The target was a putative pterin-4-alpha-carbinolamine dehydratase from bacteria, and the binder was an antibody Fv, with each chain numbered straight through from its first residue.

Target sequence: MEVYQKNEILEKLNSLEGWNYSGETITKTYEAASFHRGIGFVAQIGILADKADHHPDLTIQYNKITVSLATHSANGITEKDFSLAEQIEKAFAQ

Starting binder, heavy then light chain: VH: EVQLVESGGGLVQPGGSLRLSCAASGFTLSKYLMSWVRQAPGKGPEWVANISMKSGTKHYVDSVKGRFTISRDNAKNSLYLQMNSLRAEDTAVYYCARLYNNNYTIDYWGQGTLVTVSS VL: DIQMTQSPSSLSASVGDRVTVTCRASEFSENQLNWYQQKPGKAPKVLIYADDLLASGVPSRFSGSGSGTDFTLTISSLQPEDFATYYCQQQYDYKFTFGQGTKLEIK

Backbone model:
């Protein structure tokens, strides 16, 4: 699994509106229409993460869901992180 | 080769209107956030407006809210700025800007089009 | 909104000098900073993006550094073509702002 360089990460993020790179993770905060819709979204993320065998850090603050991704075993950002971020984007847009 | 070509600038009286156009080539407009940035004579650049890839979200600097409208026609690979109720302080060169990454790096600027608002 | 303050507003330097320009954000953010060069009568062009990444075609004598609220553009050995105005720029909340500029003049 290839670890991406900073410039490669930023190029890939160009197609993922609202996702940012901190130097350690790629992260986005989603604002759900309500608390329970946010919880439903988190449940969808859980299903996607288990299917991919790759799991984000999640923070829930009322209707705001923060998703942070990195590949800890590779000490960096890999295609696993971008692939899951894309699936999460699609799940939220539903 | 990426190019951004602005047009539609000119001399206009206060209270008048202008519509700026930006023709994009060498890339697919719908894949990029786009912006208008202006620069008054002798001053630094000032952000004017942003538009999301699919036109769902628009943001404006406070001084132009209610007067300016950013829009895009992705099928024509074009960006627009409708400017109404123009004021002397709107006098500037207006640049079309392509935004790269979520830190809003402007990786390409057009040549600019001059708008002069004067009696 | 975040205000960007550049320092100095202008400076004079000689070819071969090491030049440093600073940019300070009015509040902390996690967003990264961009630097642009503008010559008279021309549109600005990107030099450095994401704090420290060199844009395509930009000479290696340009470098960016800093984080948080304090950022620096360095020109290690000034060349005649480097006399220009330099602007920093940062995104915040789907908007962006520029610093007021630093004009670099030949001594």

The structures were computed, and so was every effect on binding, which came from a structure prediction model's scoring of the interface and not from a measurement.

The first variant carried one substitution in the light chain, L53S, in CDR-L2. The predicted grip of the L53S variant on the target loosened by a large margin. In the parent sequence, light-chain Leu53 had packed against Lys6 and Asn7 of the target. The model did not place the serine variant reliably, so there were no new contacts to compare. A likely reason is that serine, being small and polar, offered much less nonpolar surface than leucine. The parent sequence stayed as it was.

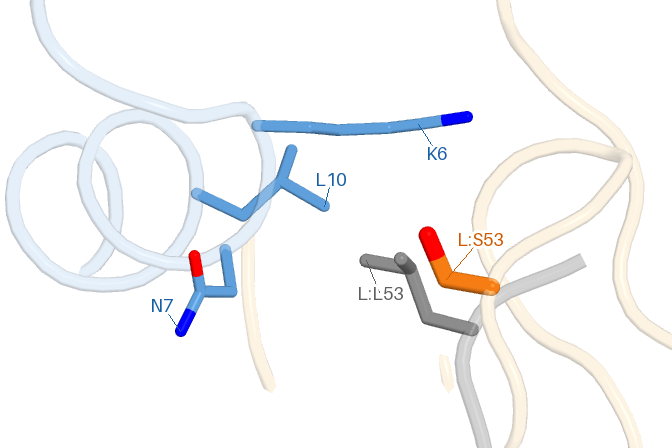
Light-chain L53S, with the old side chain in gray, the new one in orange, and target residues Lys6, Asn7 and Leu10 in blue. Here and below, any dashes link polar atoms that lie close in one sampled model; the text follows the consensus of the predictions, so the two can differ.

The next variant paired two heavy-chain substitutions in CDR-H3, Y100L and N102A. In this model, Y100L with N102A appeared to leave the binder better at binding the target. Tyr100 had packed on target Glu11 and Asn14, and its side chain had hydrogen-bonded to the backbone of Glu11; Leu100 kept only the packing on Asn14. The side chain of Asn102 had hydrogen-bonded to the backbone of target Trp19, whereas Ala102 packed on Leu10. Elsewhere in the heavy chain, Leu33 now packed on target Glu17, and the Asn101 side chain reached the backbones of Leu13 and Gly18. Those gains may have outweighed the two lost hydrogen bonds, though the pair was never split, so neither substitution could be credited alone. This variant became the parent sequence.

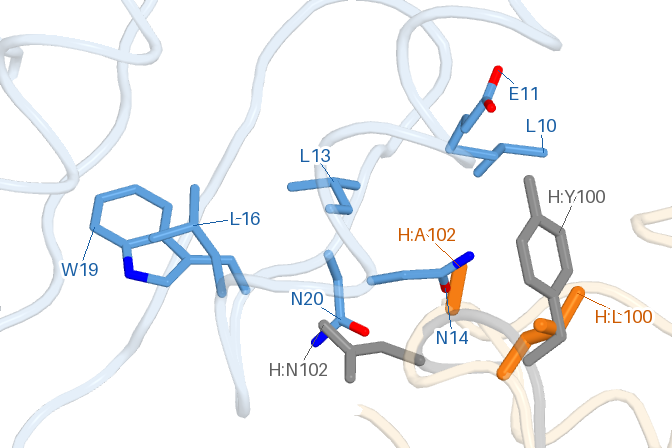
Heavy-chain Y100L and N102A, with target residues Leu10, Glu11, Leu13, Asn14, Leu16, Trp19 and Asn20.

Then came two light-chain substitutions together in CDR-L2, A50I and L53Q. In the A50I and L53Q variant, the binder's predicted hold on the target was far weaker. Ala50 had made a hydrogen bond from its own backbone to target Lys6, and Leu53 had packed on Lys6 and Asn7. The model gave no dependable placement for the variant, so the fate of those contacts was unknown. Glutamine is polar where leucine is greasy, which may have cost packing at position 53, but the share owed to isoleucine at position 50 could not be separated. The parent sequence was kept.

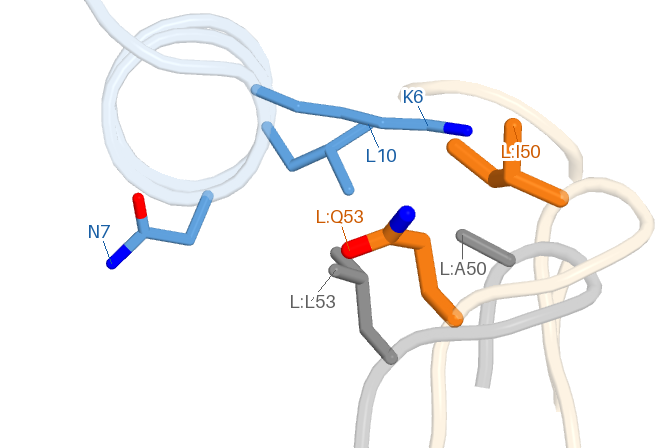
Light-chain A50I and L53Q, with target residues Lys6, Asn7 and Leu10.

Attention moved back to CDR-H3 with a single heavy-chain substitution, N101I. With N101I, this binder was predicted to grip the target far worse. Asn101 had been a busy residue: its side chain hydrogen-bonded to the backbones of target Leu13, Leu16 and Gly18, its own backbone hydrogen-bonded to Asn14, and it packed on Asn14 and Glu17. The isoleucine variant had no trustworthy modelled pose. Isoleucine's side chain cannot hydrogen-bond, so losing those links probably hurt in this version of the binder. The parent sequence did not change.

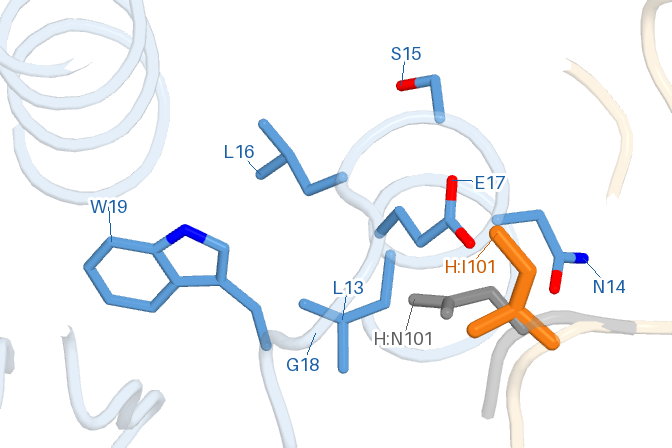
Heavy-chain N101I, with target residues Leu13, Asn14, Ser15, Leu16, Glu17, Gly18 and Trp19.

The following variant had one light-chain substitution, Y49W, at a framework position beside CDR-L2. Y49W was predicted to weaken binding to the target. Tyr49 had made only slight contact with target Asn7 and Leu10, while Trp49 packed on Leu10 and Glu11. On paper that was more contact, not less, so the listed contacts did not explain the result. A larger aromatic side chain had filled more space without a predicted benefit, and the parent sequence carried on.

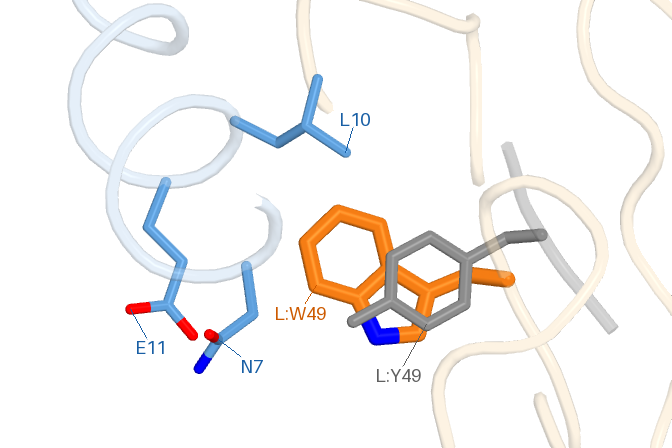
Light-chain Y49W, with target residues Asn7, Leu10 and Glu11.

Next was a single light-chain substitution in CDR-L2, A50Y. The A50Y variant's predicted grip on the target was looser than before. Ala50 had contributed a backbone hydrogen bond to target Lys6. Tyr50 packed on Lys6, Leu10 and Tyr21 and its side chain hydrogen-bonded to the backbone of Tyr21, but the backbone bond to Lys6 was no longer seen. Across in the heavy chain, Leu100 lost its packing on Asn14 and Ala102 lost its packing on Leu10. The likeliest reading is that the bulky tyrosine gained contacts of its own at the expense of those made by CDR-H3. The parent sequence stood.

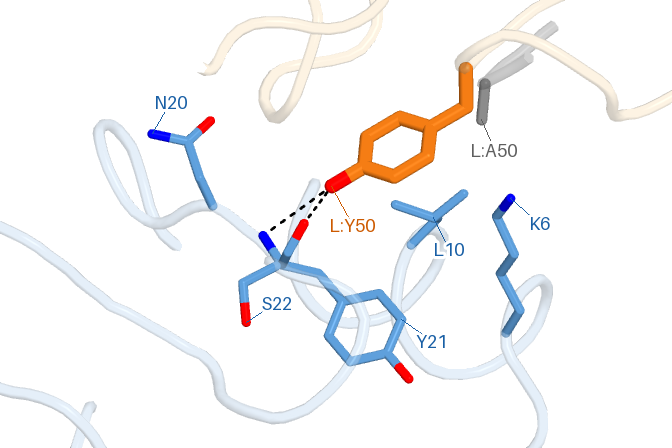
Light-chain A50Y, with target residues Lys6, Leu10, Asn20, Tyr21 and Ser22.

Another variant reached into both chains, with L100A in the heavy chain and L53K in the light. The predicted grip of the L100A and L53K variant on the target loosened greatly. Heavy-chain Leu100 had packed on target Asn14, and light-chain Leu53 on Lys6 and Asn7. Again the model could not settle on a placement. Putting a lysine near the target's own Lys6 brought two positive charges together, which plausibly worked against binding, while alanine at position 100 offered less surface than leucine. The two effects could not be told apart, and the parent sequence remained.

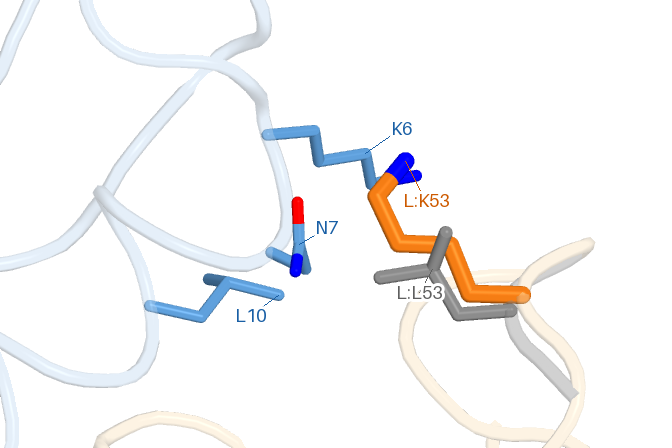
Light-chain L53K, with the variant laid onto the earlier design's pose and target residues Lys6, Asn7 and Leu10 shown.

Heavy-chain position 101 came up again, this time as N101S. In this model, N101S appeared to leave the binder about as good at binding the target as before. The serine side chain hydrogen-bonded to the backbones of target Leu13, Asn14 and Leu16, and the residue's own backbone kept its bond to Asn14. It gave up the link to the Gly18 backbone and the packing on Asn14 and Glu17. Serine is smaller than asparagine but still polar, which may be why most of the hydrogen bonding survived. With no predicted gain, the parent sequence was retained.

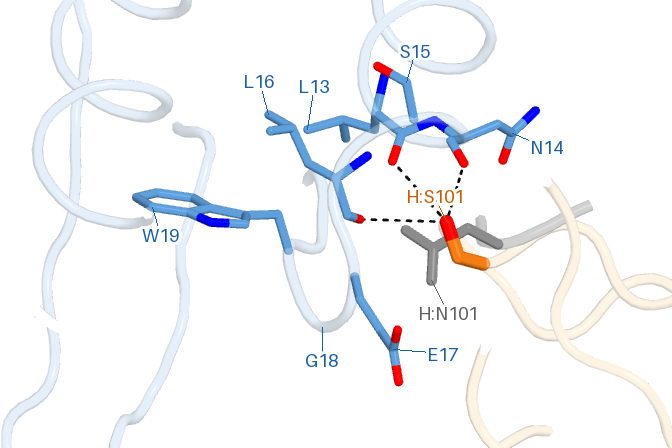
Heavy-chain N101S, with target residues Leu13, Asn14, Ser15, Leu16, Glu17, Gly18 and Trp19.

The variant after that joined K31P in heavy-chain CDR-H1 to D52G in light-chain CDR-L2. In the K31P and D52G variant, the binder's predicted hold on the target was much weaker. Heavy-chain Lys31 had made only marginal contact with target Asn14, whereas light-chain Asp52 had formed a salt bridge with Lys6. No pose could be relied on for the variant. Glycine has no charge to offer Lys6, so losing the salt bridge was a plausible cause, although proline at position 31 may have contributed. The parent sequence was left alone.

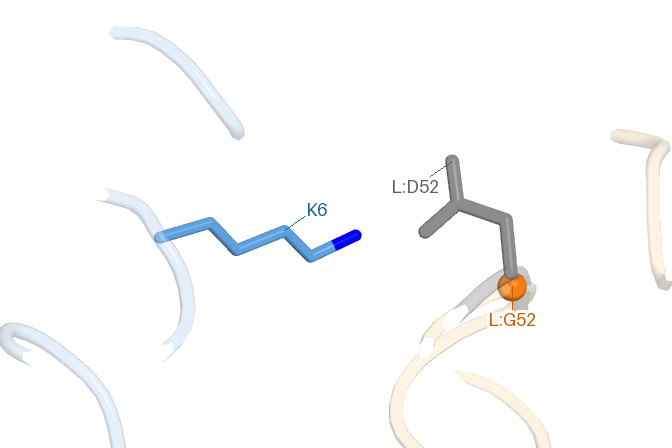
Light-chain D52G, with target residue Lys6.

A single heavy-chain substitution in CDR-H1 followed, L33Y. With L33Y, this binder was predicted to grip the target worse. Leu33 had packed on target Glu17; Tyr33 did the same and added a side-chain hydrogen bond to the backbone of Gly18. In the light chain, Glu30 now packed on Ser22 and Tyr49 on Leu10. Against that, heavy-chain Asn101 lost its side-chain bonds to the backbones of Leu13 and Leu16 and its packing on Glu17, gaining only a bond to the Asn14 backbone. The larger tyrosine seems to have disturbed Asn101 for too little in return. The parent sequence was unchanged.

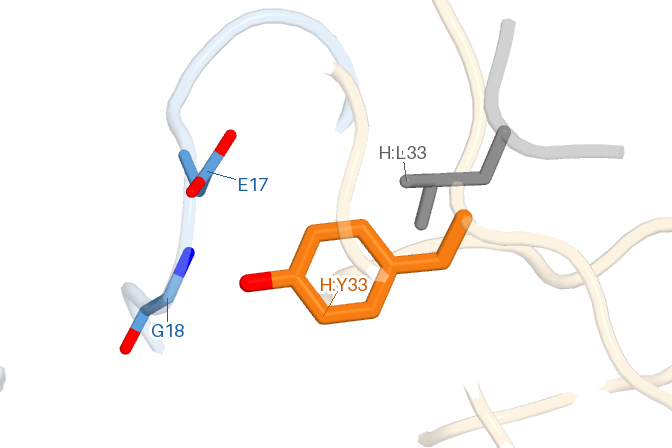
Heavy-chain L33Y, with target residues Glu17 and Gly18.

Heavy-chain CDR-H2 was next, with the substitution S52M. S52M was predicted to strengthen binding to the target. Ser52 had only brushed target Glu17, while Met52 packed against it. Its neighbors joined in: Met53 packed on Ser15, and Lys54 and Ser55 each made a backbone hydrogen bond to Glu17. Leu33 gave up its packing on Glu17. Methionine's longer side chain probably supplied contact surface that serine lacked. This variant became the new parent sequence.

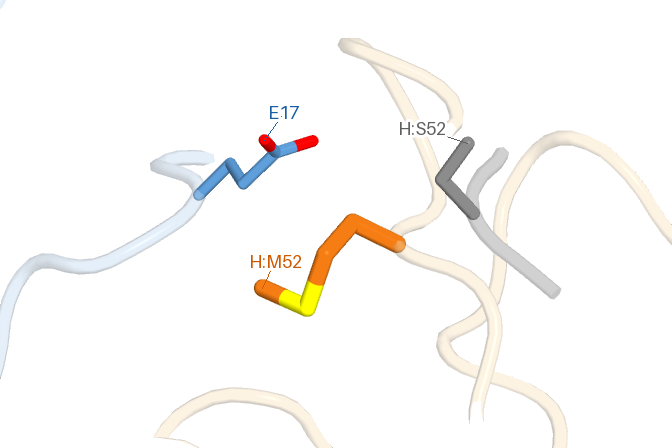
Heavy-chain S52M, with target residue Glu17.

Two substitutions were then combined, A102M in heavy-chain CDR-H3 and Q32W in light-chain CDR-L1. The A102M and Q32W variant's predicted grip on the target was far looser than before. Ala102 had packed on target Leu10 and Leu13 and made a backbone hydrogen bond to Asn14. Met102 packed on Leu10, Leu13, Asn20 and Tyr21, but without that bond. Light-chain Gln32 had lightly touched Lys6, Leu10 and Tyr21; Trp32 packed on Lys6. Heavy-chain Tyr32 gained packing on Asn14, yet Met52 lost Glu17, Leu100 lost Asn14, and Asn101 lost its bond to the Gly18 backbone. Added bulk may have pushed the heavy chain out of its earlier fit, but which substitution did so was unclear. The parent sequence held.

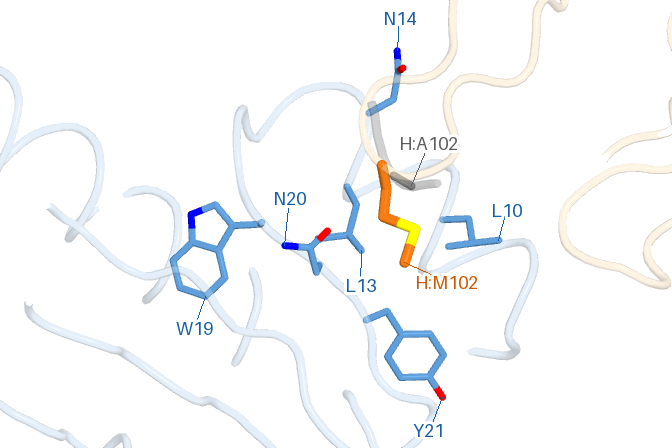
Heavy-chain A102M, with target residues Leu10, Leu13, Asn14, Trp19, Asn20 and Tyr21.

Light-chain position 32 was then changed by itself, as Q32F. The predicted grip of the Q32F variant on the target tightened. Where Gln32 had made only light contact, Phe32 packed on target Lys6 and Tyr21. Heavy-chain Asn101 lost its side-chain bond to the Gly18 backbone, a cost that was evidently outweighed in the model. The aromatic ring probably offered a better nonpolar surface to Tyr21 and to the carbon chain of Lys6. This variant was carried forward as the parent sequence.

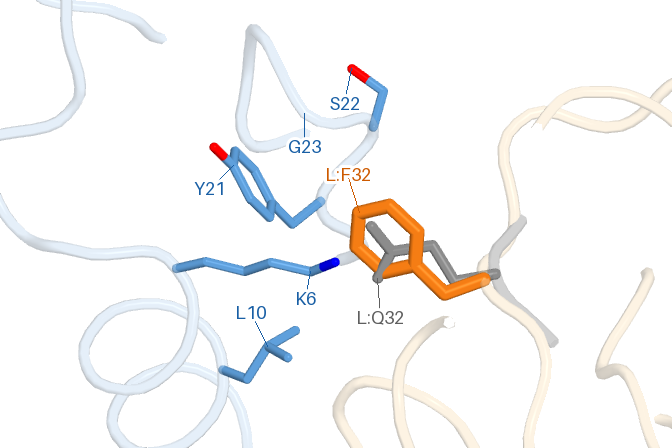
Light-chain Q32F, with target residues Lys6, Leu10, Tyr21, Ser22 and Gly23.

In that new background, heavy-chain N101I was tried once more. In this model, N101I appeared to leave the binder no better or worse at binding the target. Asn101 had hydrogen-bonded through its side chain to the backbones of target Leu13 and Leu16 and through its backbone to Asn14, and had packed on Asn14. Ile101 made none of those hydrogen bonds, but packed on Asn14 and Glu17, and Ala102 now packed on Asn14 too. The extra packing may have offset the loss here. Why the same substitution had been so costly earlier, the contacts did not show. The parent sequence stayed.

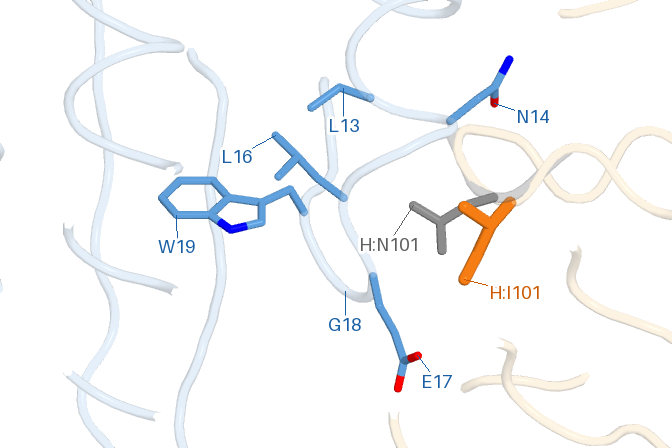
Heavy-chain N101I in the later background, with target residues Leu13, Asn14, Leu16, Glu17, Gly18 and Trp19.

One more variant combined M53Q in heavy-chain CDR-H2 with F32Y in light-chain CDR-L1. In the M53Q and F32Y variant, the binder's predicted hold on the target was essentially unchanged. Met53 had packed on target Ser15 and Glu17; Gln53 instead made a side-chain hydrogen bond to the backbone of Asn14. Tyr32 kept the packing of Phe32 on Lys6 and Tyr21, added Ser22, and hydrogen-bonded through its side chain to the backbone of Gly23. Heavy-chain Asn101 regained its bond to the Gly18 backbone. Packing had perhaps been traded for polar contacts at no net gain, and the parent sequence was not replaced.

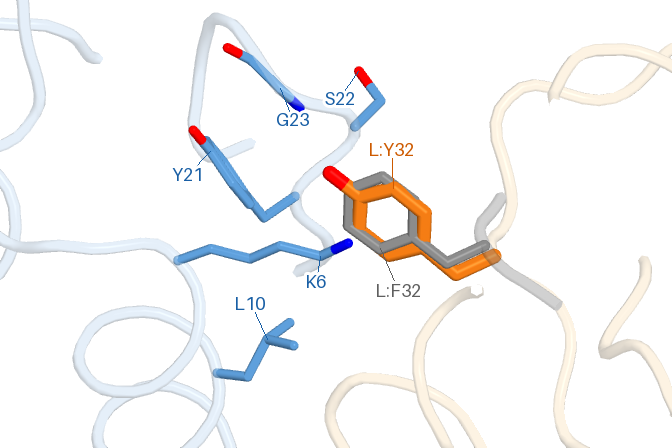
Light-chain F32Y, with target residues Lys6, Leu10, Tyr21, Ser22 and Gly23.

The best design overall was therefore the starting binder with Y100L, N102A and S52M in the heavy chain and Q32F in the light chain, and it was predicted to bind far better than the start.

Best design, heavy then light chain: VH: EVQLVESGGGLVQPGGSLRLSCAASGFTLSKYLMSWVRQAPGKGPEWVANIMMKSGTKHYVDSVKGRFTISRDNAKNSLYLQMNSLRAEDTAVYYCARLLNANYTIDYWGQGTLVTVSS VL: DIQMTQSPSSLSASVGDRVTVTCRASEFSENFLNWYQQKPGKAPKVLIYADDLLASGVPSRFSGSGSGTDFTLTISSLQPEDFATYYCQQQYDYKFTFGQGTKLEIK

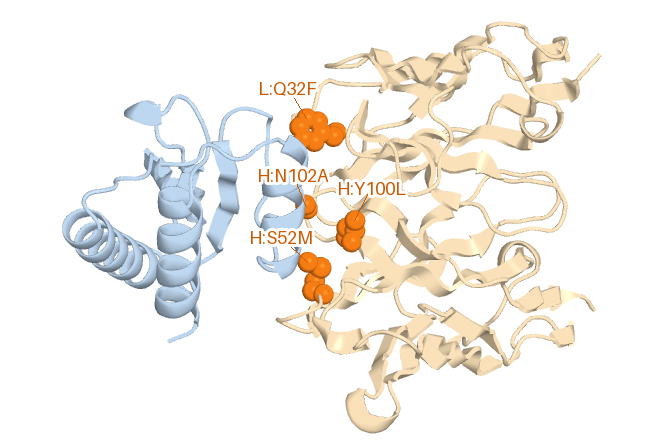
The whole complex, with the target in pale blue, the binder in pale orange, and the side chains that differ from the start as orange spheres.

What did this target want from a binder? Around target Lys6 and Asn7, the predictions favored a light chain with leucine at position 53: serine alone was much worse, and glutamine and lysine each appeared in much weaker pairs. They favored small alanine at position 50 over tyrosine, with isoleucine tested only in a pair. Aspartate at position 52 suited the positive charge of Lys6, though its loss was tested only alongside another change. At position 32, phenylalanine was favored over glutamine; tyrosine held level in a pair, while tryptophan sat in a pair that did badly.

On the heavy chain, the predictions favored methionine at position 52 against Glu17, and leucine at position 33 over tyrosine. Leucine at 100 and alanine at 102 did well together, and the variants that altered either one again, always with a second change, fared much worse. Position 101 favored a small polar side chain, asparagine or serine, that could reach the target's backbone from Leu13 to Leu16; isoleucine was acceptable only in the later background.

The thing to avoid was bulk added for its own sake. Tyrosine at light-chain 50 or heavy-chain 33, and tryptophan at light-chain 49, all made new contacts and were still predicted to bind worse. A new contact was worth having, in these predictions, when the rest of the interface kept its place.